# Nanobody changes at a surface of enoyl-CoA hydratase/methylglutaconyl-CoA hydratase

The surface this binder covers on its target, enoyl-CoA hydratase/methylglutaconyl-CoA hydratase, consists mostly of loops, with a few helical residues. It mixes arginines and aspartates with small polar and hydrophobic side chains.

Target sequence: MTSSLVHSSIAGGVVTVTLDSPHNRNALSRQLMAEFSSRLAAAEQDPDVRVVLVRSSGRVFCAGADLAEARQGLSSDGPREIVRLQRQIATLPKPVVVELAGPVRAGGLGLVGAADIVIAADSVTFALTEVRLGLAPSAISLSLLPRLAPRAAADIFLSGRTFDAAEAAAIGLVTRCVPDDELAAAVAEALTELVKGSPQGLAETKRLLTSDLVSRIDRDGEQAAQRSAALFASPEAQRAMQAFLERR

Starting nanobody, 122 residues: EVQLQASGGGFVQPGGSLRLSCAASGATSSIYEMGWFRQAPGKEREFVSAITATRRPKHYYADSVKGRFTISRDNSKNTVYLQMNSLRAEDTATYYCAWSPDVTVEGEGPYWGQGTQVTVSS

Here is the predicted structure of the unmutated complex.
């Protein structure tokens, strides 16, 4: 690939990391995940960065796993990479804020679950569609289950149904939702408050907030990745993914 | 399965207007997108416009049609409209209605209506 899928810029103590993979609607391809991880690592090391903002270009925040790569076997380690990304976000000693201006699907919700603060536009929709493809959201359950009310989690995990930003806020998936035309201002206000924190204060406070999540990832992460990979390789999931791709 | 009934194509002079409509039936999802694509002979199909079926709908337009085309939706009838004003020769194409239960009409193979011809010529 000669062009980058993840971009960054720094201003006012904030690095803005932008997902920009239009050909697959910001799906978690191997390239996108590697570039995202690299941008997070750079943010960790940069003393001018106090806060990380993650956003997207285009109409979709993240469509989930790259199904074309999964069908071709090109991402047999994809679930491990998703687990590693969730851990990287959770252990970054700086706040990670996600701005949701567009839909989030399946594996993309792992980025939402791992983030510290998530602000969504009211128009944003979510779905955990794995169950409809013969899959289970094993890898992303690590960051999602601790955020979600248990009855709500069962409903959205097992049904695969689409739900809106107001419901996402009510069940604990996002911090809050705001009108679409107020999203940029709401995010800017949150970032302004966060940059007031000392680097040590932010790092130590985040460690308190994420200690149980990190322990869950370290304990269960490899098994979750193996279960997810096995389901991607299964005949049922392969048939379902093929049928989904052929609807185009 | 979702069925799409499109109408409103035709012949118009440059600068004129047309209104396309598309009604969806058989949908079981309460959250979806509907929109329009177009294809001129010898060219690839291109995105024109889309609207979400949510409480606070979001409207999308290709750069080539912004300010000239307006998409709208009648929630009670599961019908979308494309008002096409200030039509130009380059708008000549077969226009396809699309319905998607997914995040975006332009992203994956949605359900397609039959095309309707729009011809802009003097």

Numbering is sequential along each chain, with no antibody scheme. Every structure and outcome here is computed, and none is measured. Each step changes the current lead, the best design so far.

## Step 1: aspartate in place of Glu33

With aspartate in place of Glu33, affinity for the target is estimated to be lower than that of the starting design. The change shortens an acidic side chain in CDR1, the first binding loop. Neither design is placed reliably on the target, so contacts cannot explain the result. Glu33 stays.

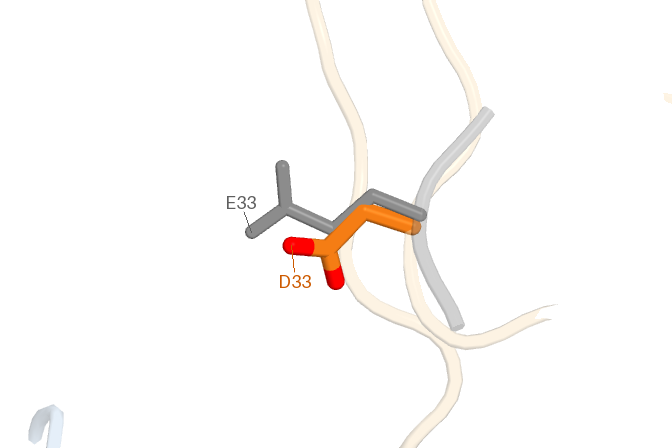
Aspartate (orange) in place of Glu33 (gray), with the old binder laid onto the new pose and no target residue (otherwise blue) near enough to draw. Each close-up shows one of several predicted models, with close polar atoms joined by dashes; the discussion ignores those that don't recur across predictions.

## Step 2: proline in place of Glu108

The variant with proline in place of Glu108 is predicted to be a stronger binder than the current lead. The nanobody now takes a definite position, with this CDR3 proline against the target's Leu245. A nonpolar ring plausibly suits that neighbor better than a charge, and may stiffen the loop. Pro108 is carried forward.

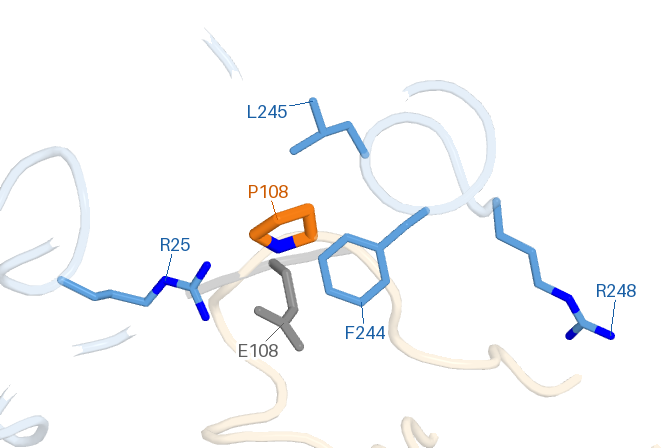
Proline in place of Glu108, with target Arg25, Phe244, Leu245 and Arg248.

## Step 3: threonine in place of Lys58

Threonine in place of Lys58 in the binder: a far poorer binder than the current lead, by prediction. In CDR2, the lysine rests against target Ser123 and forms a salt bridge with Asp180. Short, neutral threonine cannot make that bridge, which may be why the variant has no dependable placement. Lys58 stays.

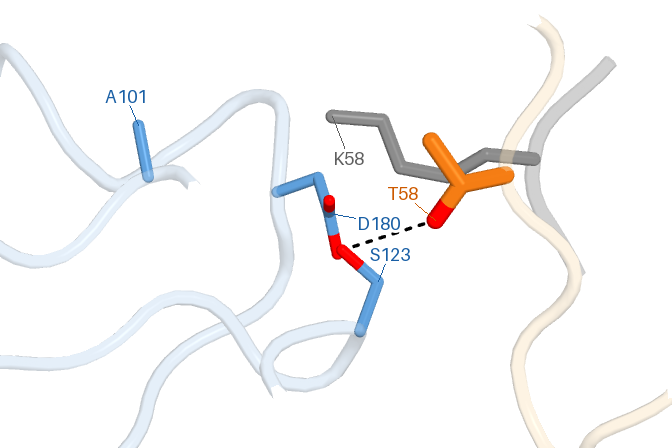
Threonine in place of Lys58, with target Ala101, Ser123 and Asp180.

## Step 4: arginine in place of Glu33, histidine in place of Arg56

Carrying arginine in place of Glu33 and histidine in place of Arg56, the binder is expected to bind far worse than the current lead. Glu33 pairs with target Arg59, while Arg56 in CDR2 lies against target Asp122 and pairs with its charge. The variant cannot be positioned with confidence. Repulsion from Arg59 is plausible, but the two changes cannot be separated, and both are dropped.

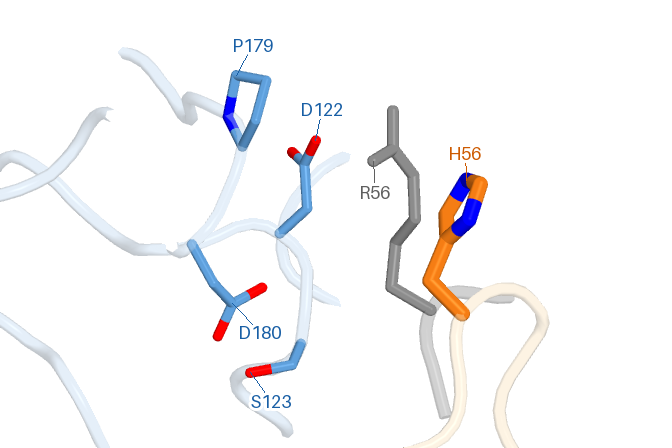
Histidine in place of Arg56, laid onto the earlier pose, with target Asp122, Ser123, Pro179 and Asp180.

## Step 5: threonine in place of Glu33

With threonine in place of Glu33, estimated affinity is far lower than that of the current lead. Threonine lacks the charge for the salt bridge to target Arg59, and no convincing complex emerges. Since aspartate also fares worse in step 1, both charge and reach may matter. Glu33 stays.

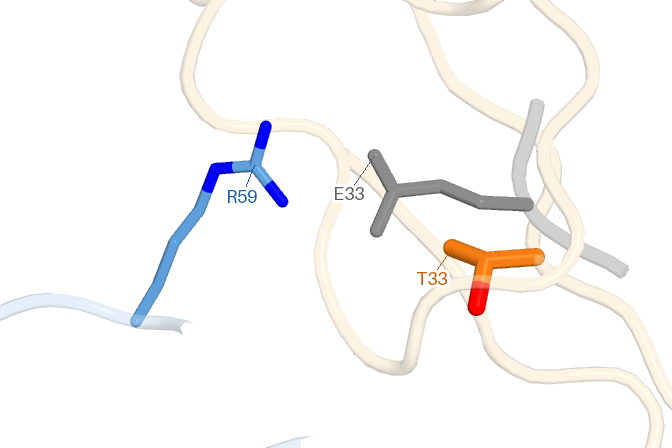
Threonine in place of Glu33, with target Arg59.

## Step 6: proline in place of Arg55

The variant with proline in place of Arg55 is modelled as a weaker binder than the current lead. This CDR2 arginine forms a salt bridge with target Asp164, which proline only grazes. The missing charge pair probably accounts for the decline, and the change is dropped.

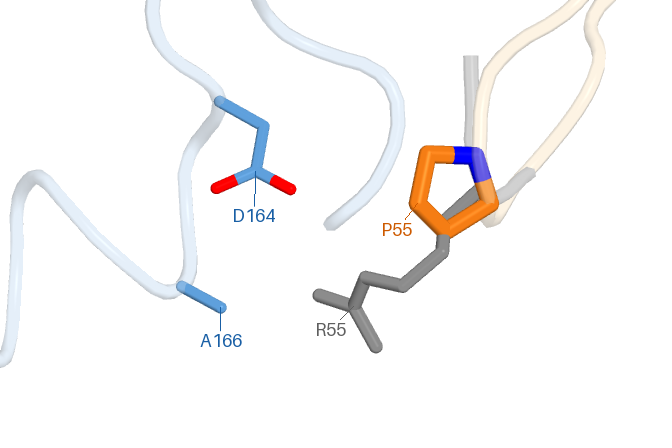
Proline in place of Arg55, with target Asp164 and Ala166.

## Step 7: leucine in place of Arg55

Leucine in place of Arg55: predicted to be a much poorer binder than the current lead. Leucine cannot pair with target Asp164 either, and the binder's position becomes uncertain. Both replacements point to a need for positive charge, though the contacts do not explain why leucine costs more. Arg55 stays.

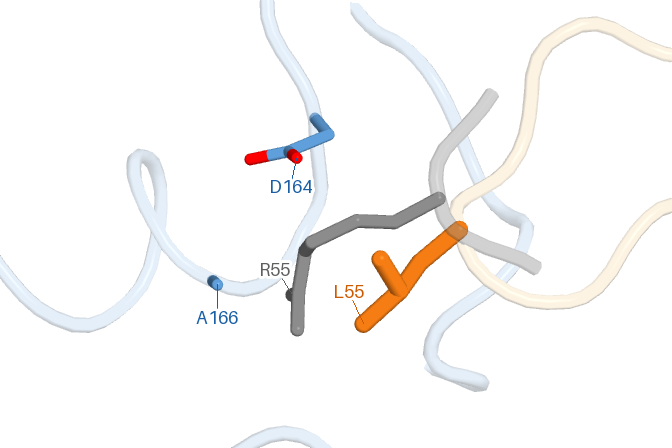
Leucine in place of Arg55, laid onto the earlier pose, with target Asp164 and Ala166.

## Step 8: glutamate in place of Pro101, glycine in place of Asp102

Carrying glutamate in place of Pro101 and glycine in place of Asp102, the binder is computed to bind better than the current lead. In CDR3, Pro101 has no consistent partner, whereas Glu101 forms a salt bridge with target Arg132 and backbone hydrogen bonds to Arg105 and Thr162. Gly102 keeps the aspartate's backbone bond to target Arg105, but gives up its salt bridge there and its packing against Phe244.

Nearby, the binder's Val103 and Thr104 settle against target Ala63 and Arg59, respectively. A more flexible loop with a relocated acid may fit better, although neither change can be credited alone. Both are carried forward.

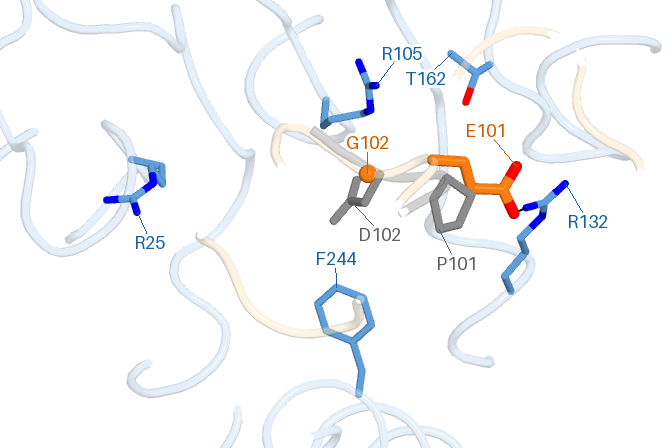
Glutamate in place of Pro101 and glycine in place of Asp102, with target Arg25, Arg105, Arg132, Thr162 and Phe244.

## Step 9: arginine in place of Ile31

With arginine in place of Ile31, affinity is estimated to fall below that of the current lead. This CDR1 isoleucine lies across target Thr125, Thr162, Phe163 and Asp164, while arginine retains only Thr162. The binder's Glu101 also loses its backbone bond to Thr162. New contacts, from binder Thr54 to target Ser123 and binder Lys58 to the backbone of target Ala101, apparently do not make up for the lost packing. Ile31 stays.

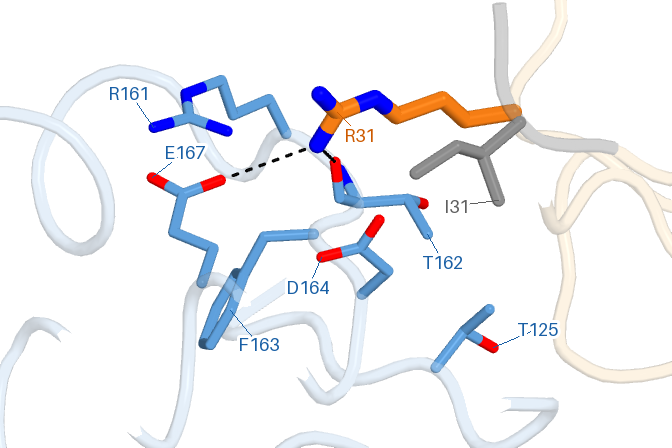
Arginine in place of Ile31, with target residues including Thr125, Thr162, Phe163 and Asp164.

## Step 10: glutamine in place of Ala50

The variant with glutamine in place of Ala50 is predicted to be a far weaker binder than the current lead. The CDR2 alanine just brushes target Arg59, and with glutamine no reliable arrangement is found. The larger side chain may crowd the space where Arg59 meets the binder's Glu33. Ala50 stays.

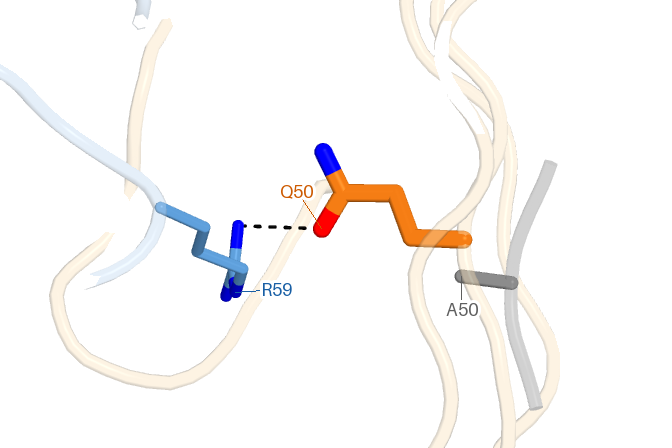
Glutamine in place of Ala50, with target Arg59.

## Step 11: histidine in place of Ile31, aspartate in place of Glu33

Histidine in place of Ile31 with aspartate in place of Glu33: expected to be a far poorer binder than the current lead. The variant has no clear position on the target. Histidine may fit poorly on the target patch around Thr162 and Phe163, and aspartate may fall short of Arg59, but their shares of the loss are unknown. Neither is kept.

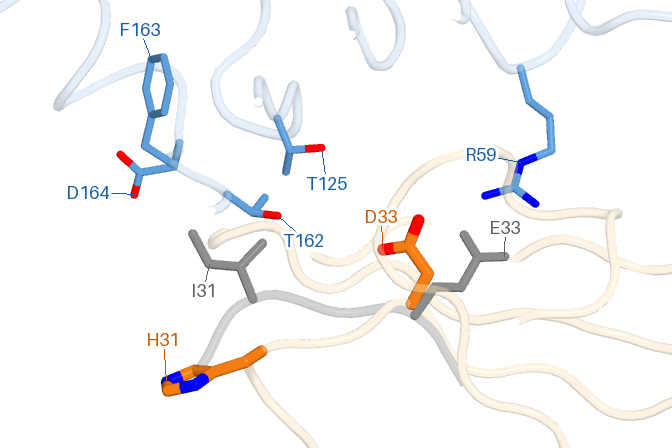
Histidine in place of Ile31 and aspartate in place of Glu33, laid onto the earlier pose, with target Arg59, Thr125, Thr162, Phe163 and Asp164.

## Step 12: arginine in place of Gly109

Carrying arginine in place of Gly109, the binder is modelled to bind worse than the current lead. The CDR3 glycine makes a backbone hydrogen bond to target Arg247. Arginine leans on Phe244 and Arg247 but brings two positive charges together. Binder Pro108 and Trp112 also lose their packing against target Leu245 and Arg248, respectively, suggesting a displaced loop. Gly109 stays.

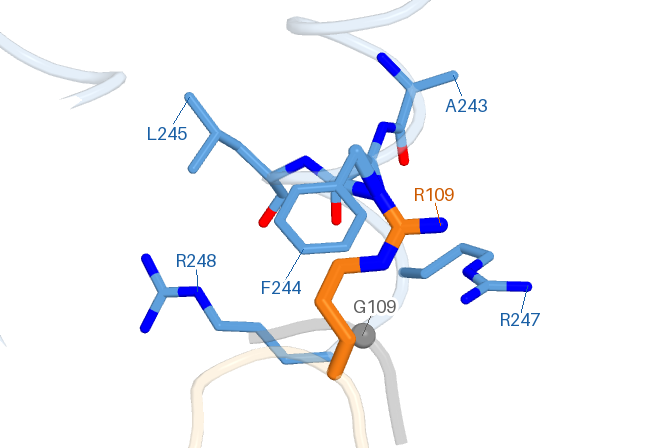
Arginine in place of Gly109, with target Ala243, Phe244, Leu245, Arg247 and Arg248.

## Step 13: aspartate in place of Thr104

With aspartate in place of Thr104, estimated affinity is far below that of the current lead. The threonine rests on target Arg59, whereas aspartate pairs with Arg248. The binder loses Glu106's salt bridge to Arg59, Gly109's backbone bond to Arg247 and Trp112's packing against Arg248. The new charge pair seems to pull CDR3 away from several useful contacts. Thr104 stays.

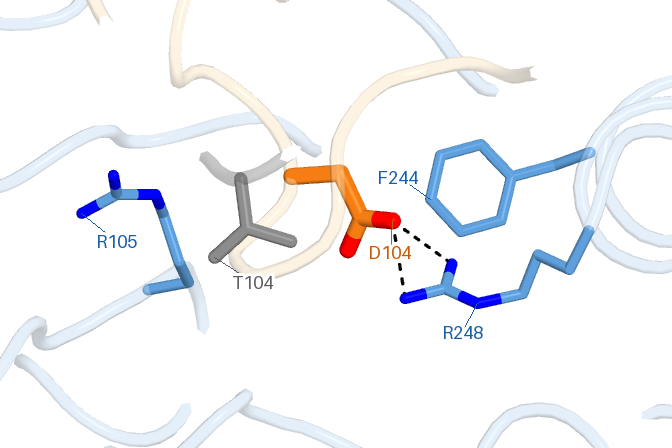
Aspartate in place of Thr104, with the old binder laid onto the new pose beside target Arg105, Phe244 and Arg248.

## Step 14: phenylalanine in place of Arg56

The variant with phenylalanine in place of Arg56 is computed to be a stronger binder than the current lead. The salt bridge to target Asp122 disappears, but the ring still lies against that residue and also covers Ser123. Broader packing may be worth more here than a charge pair that competes with water. Phe56 is carried forward.

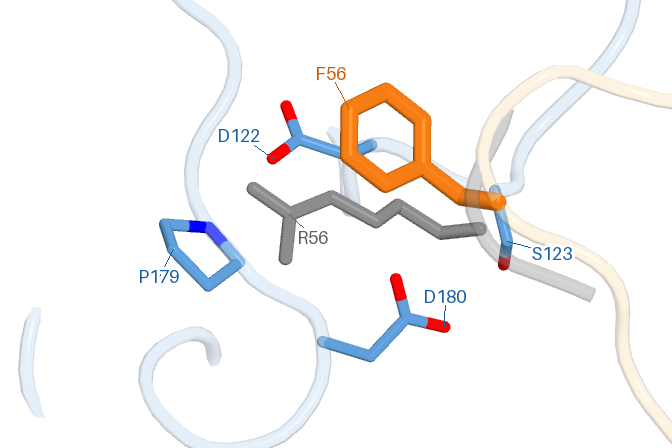
Phenylalanine in place of Arg56, with target Asp122, Ser123, Pro179 and Asp180.

## Step 15: leucine in place of Glu106

Leucine in place of Glu106: a poorer binder than the current lead, by prediction. This CDR3 glutamate pairs with target Arg59, while leucine finds no lasting partner. Binder Glu33 also loses its bridge to Arg59, and Ile31 slips off target Thr125 and Asp164. Binder Phe47, Lys58 and Thr104 gain contacts with target Arg59, Ala101 and Arg25, respectively, but these apparently cannot replace the two salt bridges. Glu106 stays.

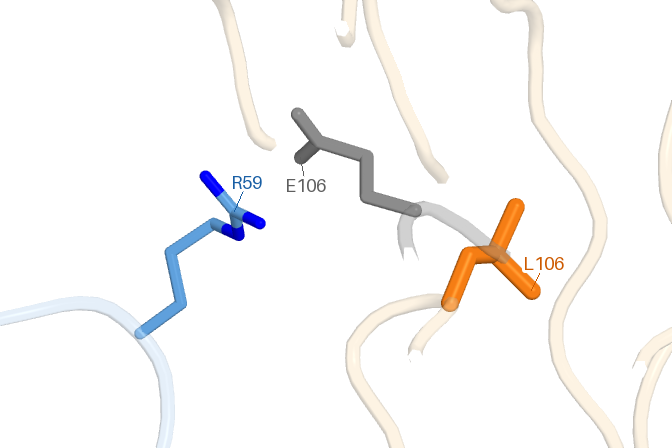
Leucine in place of Glu106, with target Arg59.

## Step 16: aspartate in place of Gly109

Carrying aspartate in place of Gly109, the binder is expected to bind worse than the current lead. In that lead, the glycine hydrogen bonds backbone to backbone with target Phe244 and Arg247, while aspartate merely rests against Phe244. Binder Pro110 and Tyr111 lose their contacts with Arg247, and Ile31 loses target Asp164. Since side chains of either charge fare worse, glycine's small size or backbone freedom probably matters. Gly109 stays.

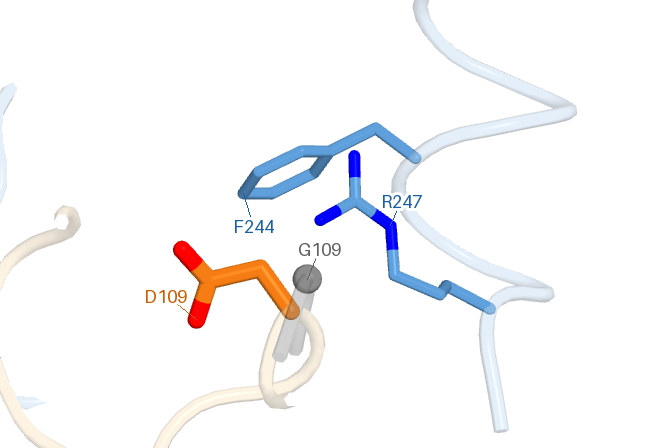
Aspartate in place of Gly109, with target Phe244 and Arg247.

## The final design

The best design is the lead from step 14, with phenylalanine in place of Arg56, glutamate in place of Pro101, glycine in place of Asp102 and proline in place of Glu108. It is predicted to bind far better than the start, with moderate confidence in the modelled interface.

Final sequence: EVQLQASGGGFVQPGGSLRLSCAASGATSSIYEMGWFRQAPGKEREFVSAITATRFPKHYYADSVKGRFTISRDNSKNTVYLQMNSLRAEDTATYYCAWSEGVTVEGPGPYWGQGTQVTVSS

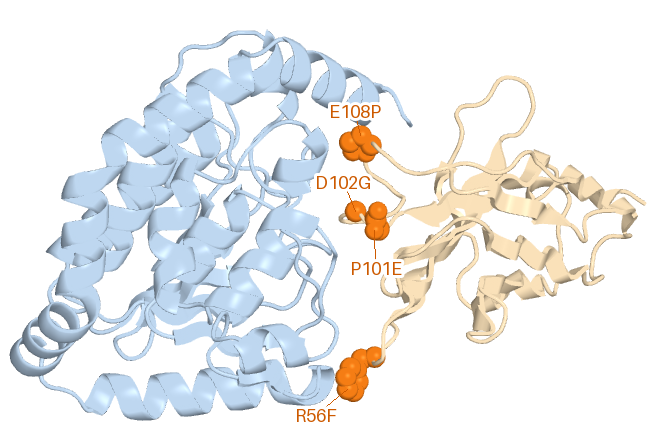
The whole final complex, with the target pale blue, the binder pale orange and the side chains that differ from the start as orange spheres.

## What this target wants from a binder

The predictions favor long, charged side chains at particular sites. Binder Glu33 and Glu106 share target Arg59, which Tyr60 and Thr104 also touch. Binder Glu101 pairs with target Arg132, Arg55 with Asp164, and Lys58 with Asp180.

Elsewhere they favor nonpolar packing: binder Ile31 on the target patch around Phe163, an aromatic Phe56 over Asp122 and Ser123, and Pro108 against Phe244 and Leu245. Glycines at binder positions 102 and 109 supply backbone hydrogen bonds. Other modelled contacts are untested by any change, including binder Val103 among target Val60, Ala63, Pro103 and Arg105, and the framework's Arg45 and Trp112 at target Arg248.

The predictions argue against shortening Glu33, removing the charge at binder positions 33, 55, 58 or 106, adding bulk at 50 or 109, and introducing arginine at 31 or aspartate at 104. They favor a new salt bridge only when the surrounding packing and backbone bonds largely survive it.